Designing an antibody against a Campylobacter DUF7768 domain-containing protein

How can antibody loops cover a surface that mixes oily side chains with charges and exposed backbone? Burying the oily groups is favorable, but polar groups stripped of water need new partners. That is the problem at this site on a DUF7768 domain-containing protein from Campylobacter. Every structure and outcome here is computed; none rests on a binding measurement.

Target sequence: MKRTMRLVYVASPYASISVAKDENQRRQYAKKIAIRECQKVIGAGYEPISPVLAFCDVFDESDRERVMNACFELLSSCSYILCKKRL

Starting antibody Fv: VH: EVQLVQSGAEVKKPGESLKISCKGSGYSSTRPFVGWVRQMPGKGLEWMGVIFPGNSIPRYSPSFQGQVTISADKSISTAYLQWSSLKASDTAMYYCARGGYMDGFGGIYLSMDVWGKGTTVTVSS VL: QSVLTQPPSASGTPGQRVTISCSGSSSDSGGYRVYWYQQLPGTAPKLFIYRNNKRPSGVPDRFSGSKSGTSASLAISGLRSEDEADYYCAASEIDVLSFVFGTGTKVTVL

Structure prediction before any mutation:
Amino acid sequence: MKRTMRLVYVASPYASISVAKDENQRRQYAKKIAIRECQKVIGAGYEPISPVLAFCDVFDESDRERVMNACFELLSSCSYILCKKRL
Amino acid sequence: EVQLVQSGAEVKKPGESLKISCKGSGYSSTRPFVGWVRQMPGKGLEWMGVIFPGNSIPRYSPSFQGQVTISADKSISTAYLQWSSLKASDTAMYYCARGGYMDGFGGIYLSMDVWGKGTTVTVSS
Amino acid sequence: QSVLTQPPSASGTPGQRVTISCSGSSSDSGGYRVYWYQQLPGTAPKLFIYRNNKRPSGVPDRFSGSKSGTSASLAISGLRSEDEADYYCAASEIDVLSFVFGTGTKVTVL
């Protein structure tokens, strides 16, 4: 099966969001960040896929091995990774 | 038990090409990133770049962008470091290391958890 | 661009505590992680501290890491002759896909 040339894995934080006071707020902040980063991919003319948006309401975050396997499988199907840059 | 096996020592002349390898045994999908590190004789460690073998996407340190090629063959669990034209200043020890952590759902930290023993590269006339 | 600066050397006698600093630019967003590596002469580096202050299995508990602001520290308590080595800090930031080593510290046991 051919890998799409325009699909971009959107890497963005979840567990490291320190400003959140509980898990529900962390999830909402993580989704907001992921949406913003996906919009950058769209603006660049590519197709975003965010593991936060795909999985955070689906998998239990504490199931680390399953979550990591799913995310790395998703990454294997992407032609690019969106990463933030430090200026 | 995870091990990284690097290819043997190389003695080369300036202008020659070279491709060295790093093969994983006991490969774990949860720490799949492979990084490369240079250590020139008597000097410190320098991060050269990283690759995710699952899609063969490399990322380079600015100091090494355009100077080397990092590649992988997922089917044999092997990463490569390659020069098209060696210089005497490429004389160094080259390590590979495996790692990577995930922040919750898909955020990525690089790490260098498990190291190969290194490949010595000597470039001289 | 970031440079992680370490003292070039540190020393102590057996039983003493030695502390190695690691300083450089970093974000305080909680997305920045520090690592420490021991390199014995003629060998590959070995991970001693990951994610600021955690020890892998097999690393003695007399090695401890800490991070505060833009600085990190490795402490070796109960110094032993086998601890004589080069020590490197390193750092990564979430989703940057980059890694930076410190300048290295040679620890001598007197």

H: and L: mark the binder's heavy and light chains, each numbered sequentially, and unprefixed residues belong to the target. Each candidate is compared with the parent, the best design so far, which stays in place unless a candidate beats it.

Candidate 1. H:G104→D + L:I94→V. In the parent, the backbone of H:G104 hydrogen-bonds to R64, and L:I94 grazes P13, S16 and K84. Should this pair be avoided? Prediction: yes, binding drops. The aspartate rests on A15, but both H:104 and H:M102 lose their backbone bonds to R64, and the valine makes no lasting contact. A side chain at H:104 may disturb this stretch of CDR-H3.

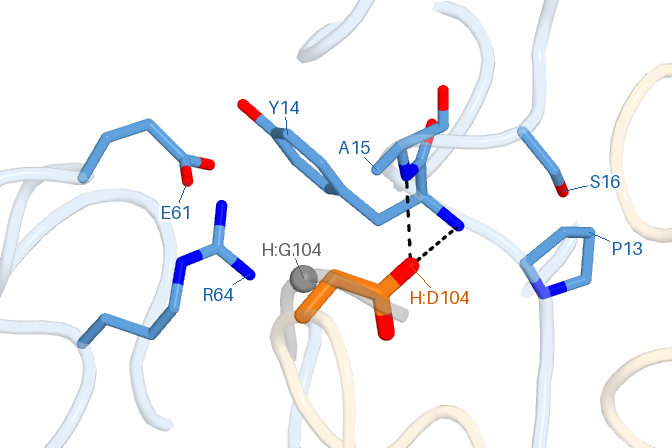
H:G104→D near A15, S16 and R64, with the old side chain gray, the new one orange and target residues blue. The close-ups each come from a single predicted structure, whose polar contacts are dashed; the discussion ignores those that don't recur across predictions.

Candidate 2. H:G104→T + H:I108→V. The glycine bonds to R64, while H:I108 brushes Y9 and L75. Claim: candidate and parent bind about equally. True or false? Prediction: false; the candidate binds worse. Threonine makes only glancing contacts, valine none that persist, and both R64 bonds vanish again. The repeated loss suggests that the loop needs glycine's compactness or flexibility here.

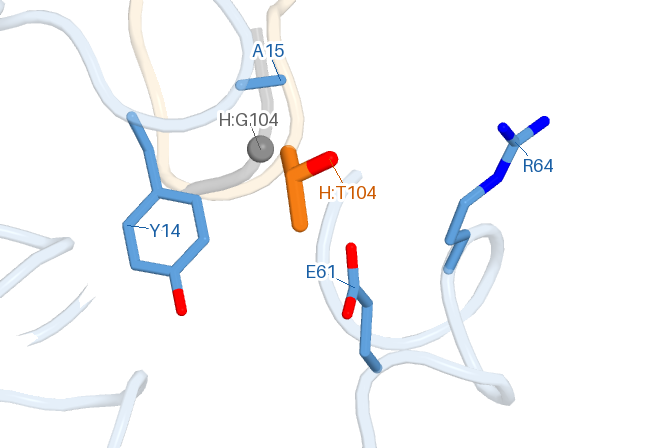
H:G104→T with Y14, A15, E61 and R64.

Candidate 3. H:I57→V + H:G106→P. H:I57 lies against S79 and Y80, and the H:G106 backbone bonds to Y9. Does the candidate bind more tightly than the parent? Prediction: no, binding is far weaker. No reliable complex emerges, so new contacts cannot be read. Proline restricts the backbone and lacks an amide hydrogen, making it the likelier culprit.

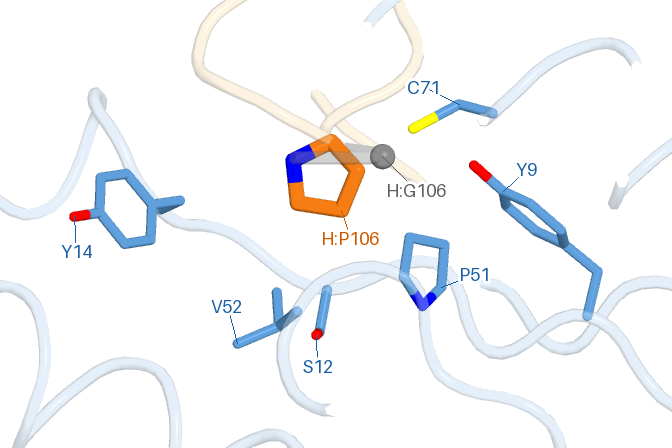
H:G106→P with Y9, S12, P51 and C71.

Candidate 4. H:F33→R + H:G106→H + L:L97→V. The original residues meet F72, Y9, and the I81/C83 pair, respectively. Should this combination be avoided? Prediction: yes, binding falls sharply. The binder's placement is again uncertain. Charge beside F72, crowding at H:106 and reduced hydrophobic reach could each contribute.

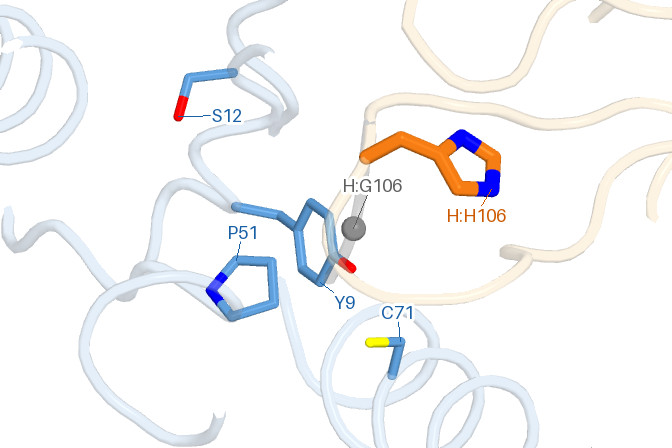
H:G106→H with Y9, S12, P51 and C71.

Candidate 5. H:T30→V + H:R59→N + H:F105→L. H:T30 skims E65, M68 and N69, and H:R59 skims I81 and C83. H:F105 nestles among Y14, V52, F55, C56, F59, E61 and V67. True or false: binding stays about the same? Prediction: false; it weakens. Leucine keeps much of the pocket and adds P51, but loses F59 and E61, perhaps filling the space less well. The valine has no stable partner, and the asparagine just reaches R86.

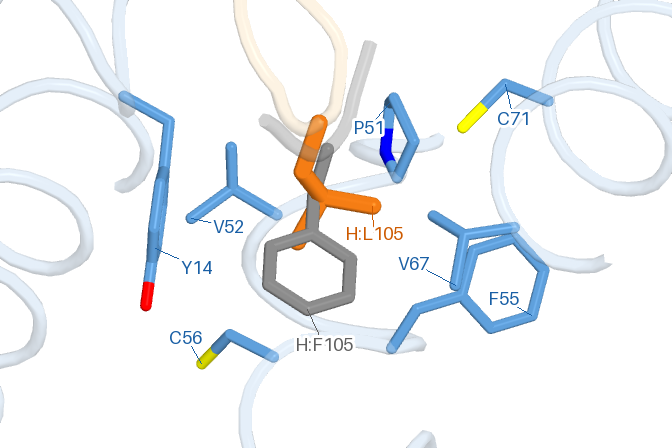
H:F105→L with Y14, P51, V52, F55, C56 and V67.

Candidate 6. L:G30→D + L:G31→Y + L:D95→Q. Neither glycine touches the target consistently. L:D95 sits against A11 and S12 and bonds to the backbones of S12 and K84. Is binding tighter than the parent's? Prediction: yes, it is tighter, and all three replacements carry forward. The contacts do not explain why: glutamine only brushes C83 and K84, and the new CDR-L1 side chains find no regular partners.

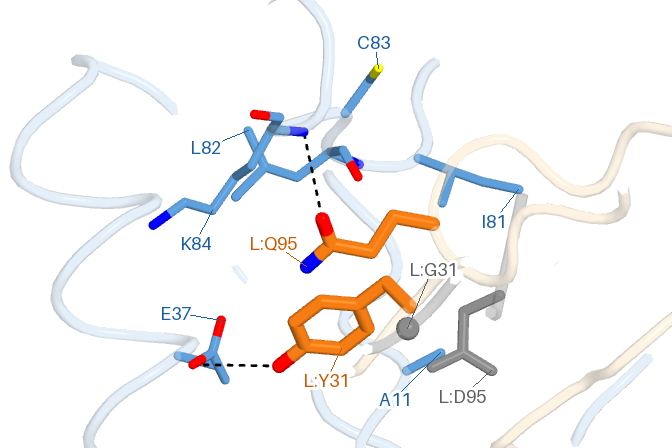
L:D95→Q and L:G31→Y with A11, E37, C83 and K84, the old binder overlaid on the new pose.

Candidate 7. H:S29→R + H:D103→I + L:E93→R. H:S29 now grazes M68, and L:E93 grazes K84. H:D103 hydrogen-bonds to the backbone of Y14, A15 and S16, and to the S16 side chain. Should this set be avoided? Prediction: yes, binding drops steeply. H:R29 forms a salt bridge with E65 and leans on F72, but the other two residues disengage, the binder shifts and both R64 bonds disappear. Isoleucine cannot reproduce aspartate's hydrogen bonds, a plausible cause.

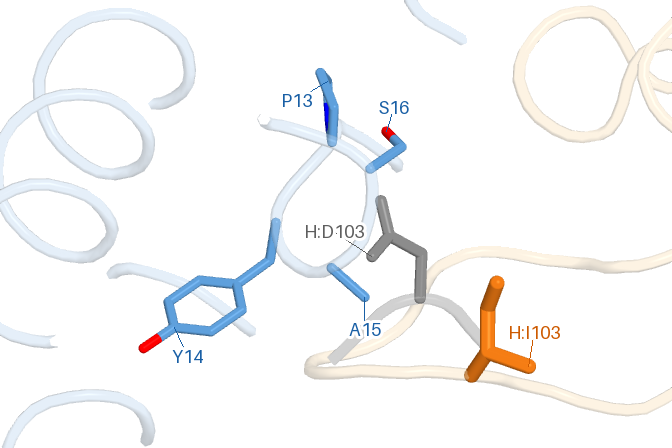
H:D103→I with P13, Y14, A15 and S16.

Candidate 8. H:R59→P + H:D103→S. The arginine lightly touches I81, and the aspartate holds the Y14–S16 loop. Claim: candidate and parent bind similarly. True or false? Prediction: false; the candidate binds much worse. Serine merely skims A15 and R64, proline makes no lasting contact, and H:M102 loses its R64 bond. A small hydroxyl seems a poor substitute for a carboxylate, although proline may also strain CDR-H2.

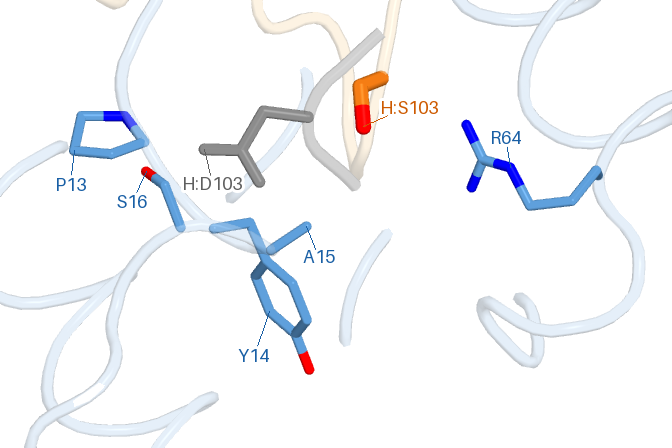
H:D103→S with Y14, A15, S16 and R64.

Candidate 9. H:S29→V + H:D103→L + L:Y31→N. H:S29 brushes M68, H:D103 bonds to Y14–S16, and L:Y31 has no consistent partner. Does this candidate bind more tightly? Prediction: no, binding is weaker. Valine settles against N69 and F72 and asparagine grazes R86, while leucine only brushes A15 and R64. All three H:D103 replacements forfeit the same hydrogen bonds, probably their shared weakness.

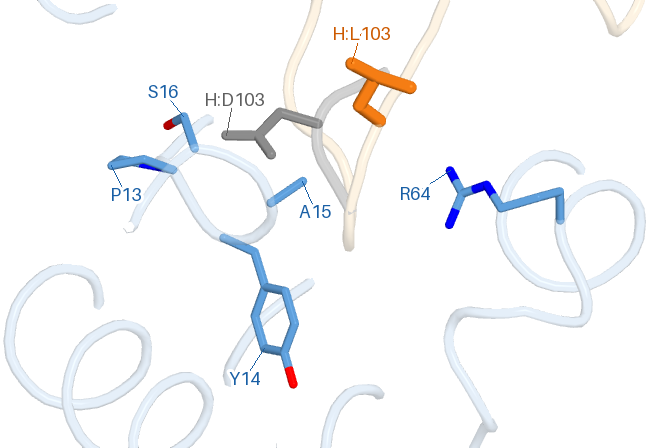
H:D103→L with Y14, A15, S16 and R64.

Candidate 10. H:Y27→G + H:S29→Q + H:F33→V. H:Y27 makes no regular contact, H:S29 skims M68, and H:F33 lies against F72. Should these replacements be avoided? Prediction: yes, binding declines. Glutamine gains contact with M68, but neither valine nor glycine engages the target. Lost aromatic packing may outweigh the gain, and glycine could loosen CDR-H1.

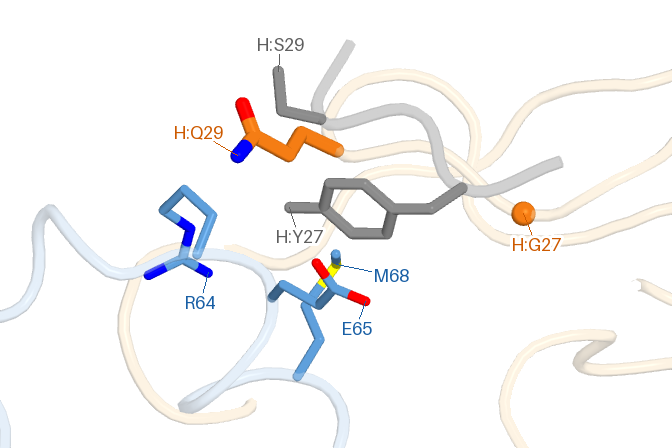
H:S29→Q and H:Y27→G with R64, E65 and M68.

Candidate 11. H:F33→G + H:M102→L + H:I108→D. All three original side chains meet F72 in this parent, and H:M102 also covers M68 and C71 and bonds to R64 through its backbone. True or false: binding is about equal? Prediction: false; it is far worse. No dependable pose is found. Removing a ring and adding a charge probably undermines the hydrophobic cluster around F72.

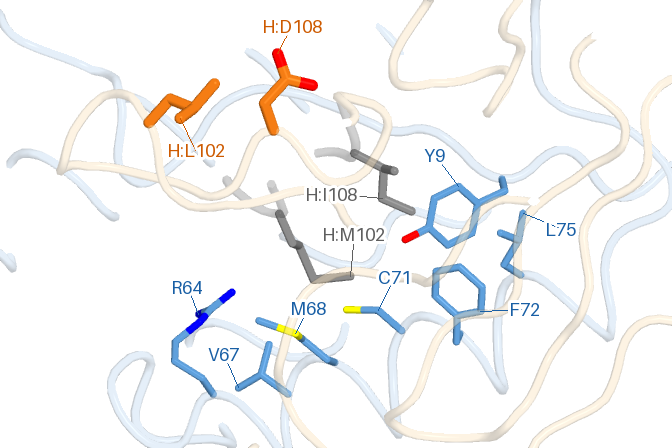
H:M102→L and H:I108→D with M68, C71, F72 and L75, the candidate overlaid on the parent's pose.

Candidate 12. L:S98→D + L:F99→L. Neither original residue keeps contact with the target. Does the candidate bind more tightly? Prediction: yes, and it becomes the parent. Aspartate forms a salt bridge with R86, H:R59 also engages R86, and H:T30 meets M68. Charge pairing is a reasonable explanation, though the leucine, still away from the target, might help shape the loop.

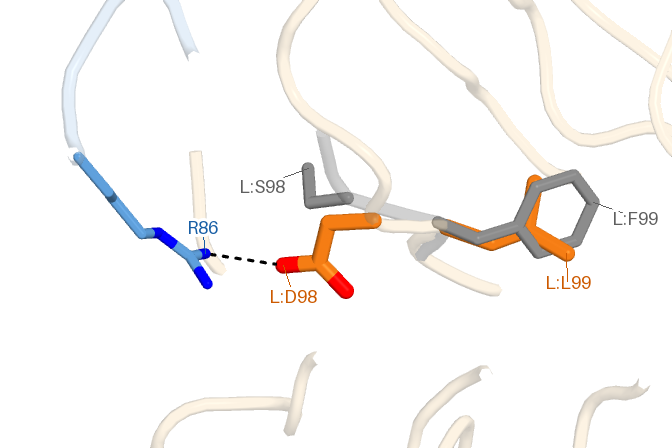
L:S98→D and L:F99→L with R86, the old binder overlaid on the new pose.

Candidate 13. H:G54→W + H:Y109→R. H:G54 just reaches S76, and H:Y109 hydrogen-bonds to S16. Should this pair be avoided? Prediction: yes, binding falls substantially. Arginine preserves the S16 bond and tryptophan rests on S76. Despite some gains elsewhere, H:N55 loses its packing with S76, H:F33 with F72 and H:T30 with M68. The bulky ring may push these loops away.

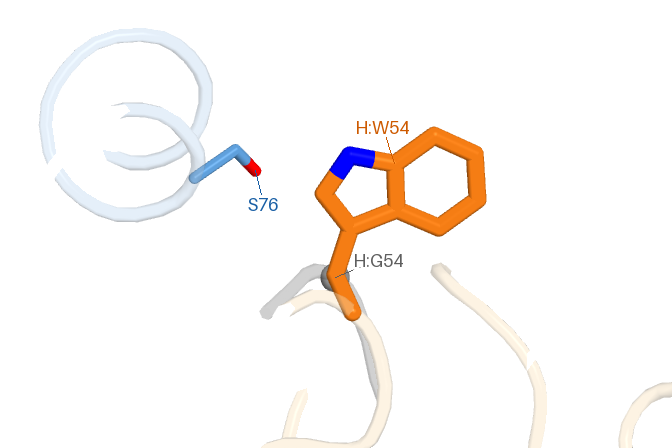
H:G54→W with S76.

Candidate 14. H:S29→Y + H:F105→W. H:S29 bonds to N69 in this parent, and H:F105 occupies the pocket lined by Y14, V52 and F55. Claim: the two designs bind about equally. True or false? Prediction: false; the candidate binds far worse. Tryptophan retains the pocket contacts and adds F59, but tyrosine gives up the N69 bond and H:R59 releases R86. Either larger ring could disturb the fit.

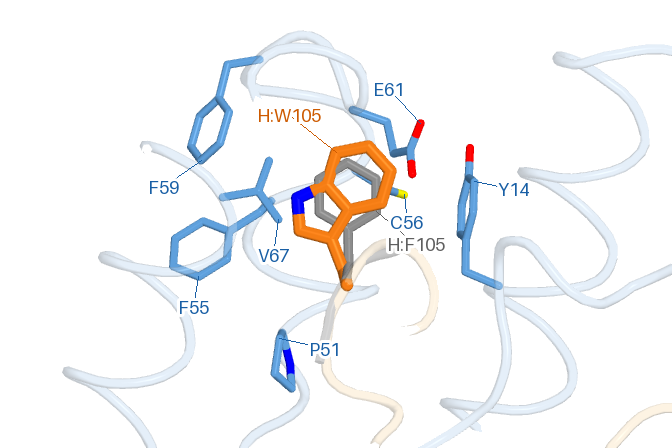
H:S29→Y + H:F105→W, showing the H:F105→W site with Y14, F55, C56, F59 and V67.

Candidate 15. H:G54→K + H:G106→A. The first glycine grazes S76, and the second bonds to Y9. Is binding tighter than the parent's? Prediction: no, it is much weaker. Lysine touches S76 and forms a salt bridge with E73. Alanine presses on A11 and P51 without the Y9 bond, and H:R59 loses R86. Even a methyl group may crowd H:106, consistent with the proline and histidine candidates, though lysine could share the blame.

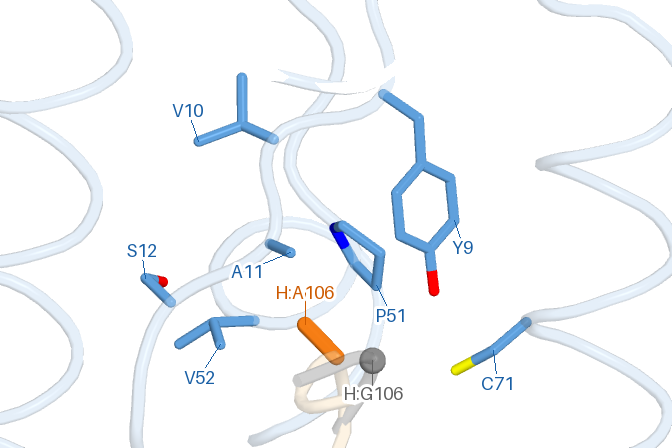
H:G106→A with Y9, A11, P51 and V52.

Candidate 16. H:P58→S + H:S111→E. Neither original residue has a lasting target contact. Should this pair be avoided? Prediction: no, it boosts binding, and both replacements are kept. The new residues also stay clear of the target, but H:I57 gains Y80 and I81, and H:R59 trades R86 for the K84 backbone. Removing proline may let CDR-H2 settle differently. H:G106 loses its Y9 bond, so that glycine's small size may matter more than the bond.

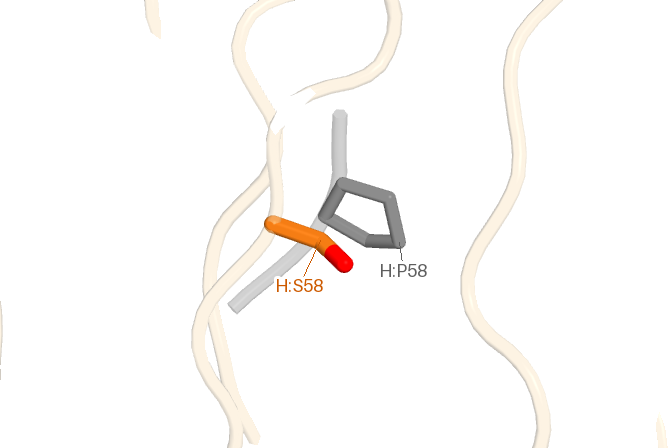
H:P58→S, with no target residue near enough to draw.

Candidate 16 is the best design overall, with a confidently modelled interface and far better predicted binding than the start. It carries H:P58→S + H:S111→E + L:G30→D + L:G31→Y + L:D95→Q + L:S98→D + L:F99→L.

Final sequence: VH: EVQLVQSGAEVKKPGESLKISCKGSGYSSTRPFVGWVRQMPGKGLEWMGVIFPGNSISRYSPSFQGQVTISADKSISTAYLQWSSLKASDTAMYYCARGGYMDGFGGIYLEMDVWGKGTTVTVSS VL: QSVLTQPPSASGTPGQRVTISCSGSSSDSDYYRVYWYQQLPGTAPKLFIYRNNKRPSGVPDRFSGSKSGTSASLAISGLRSEDEADYYCAASEIQVLDLVFGTGTKVTVL

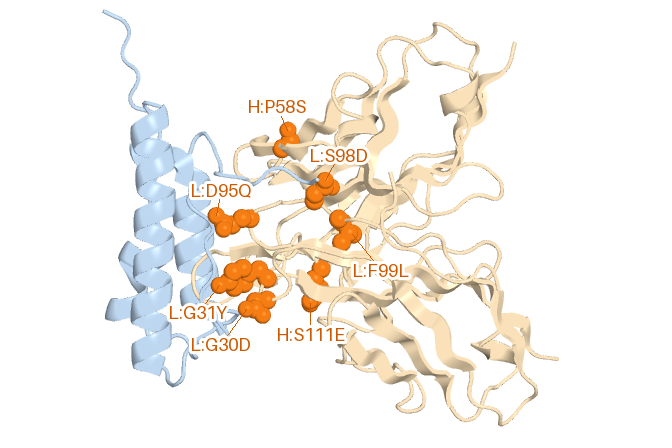
The final complex, with the target pale blue, the binder pale orange and side chains that differ from the start as orange spheres.

What does this target want? Since replacements always come in groups, single-position preferences are inferences. The predictions favor phenylalanine at H:105 for the Y14/V52/F55 pocket, and hydrophobic cover for F72 from H:P32, H:F33, H:F52, H:M102 and H:I108. H:I57 and L:L97 supply similar cover around I81.

On the polar side, they favor aspartate at H:103 for the Y14–S16 backbone and an acid at L:98 for R86. In the final model, H:S29 bonds to N69, H:N55 to the L75 and C78 backbone, L:Q95 to E37 and K84, and L:D30 to S18, while L:Y31 lies over P13, S16 and I17.

The predictions also favor keeping glycine at H:54, H:104 and H:106. They argue against adding bulk there, resizing H:F105, stripping the cover from F72 or trading away the H:D103 carboxylate, even when a new contact appears elsewhere.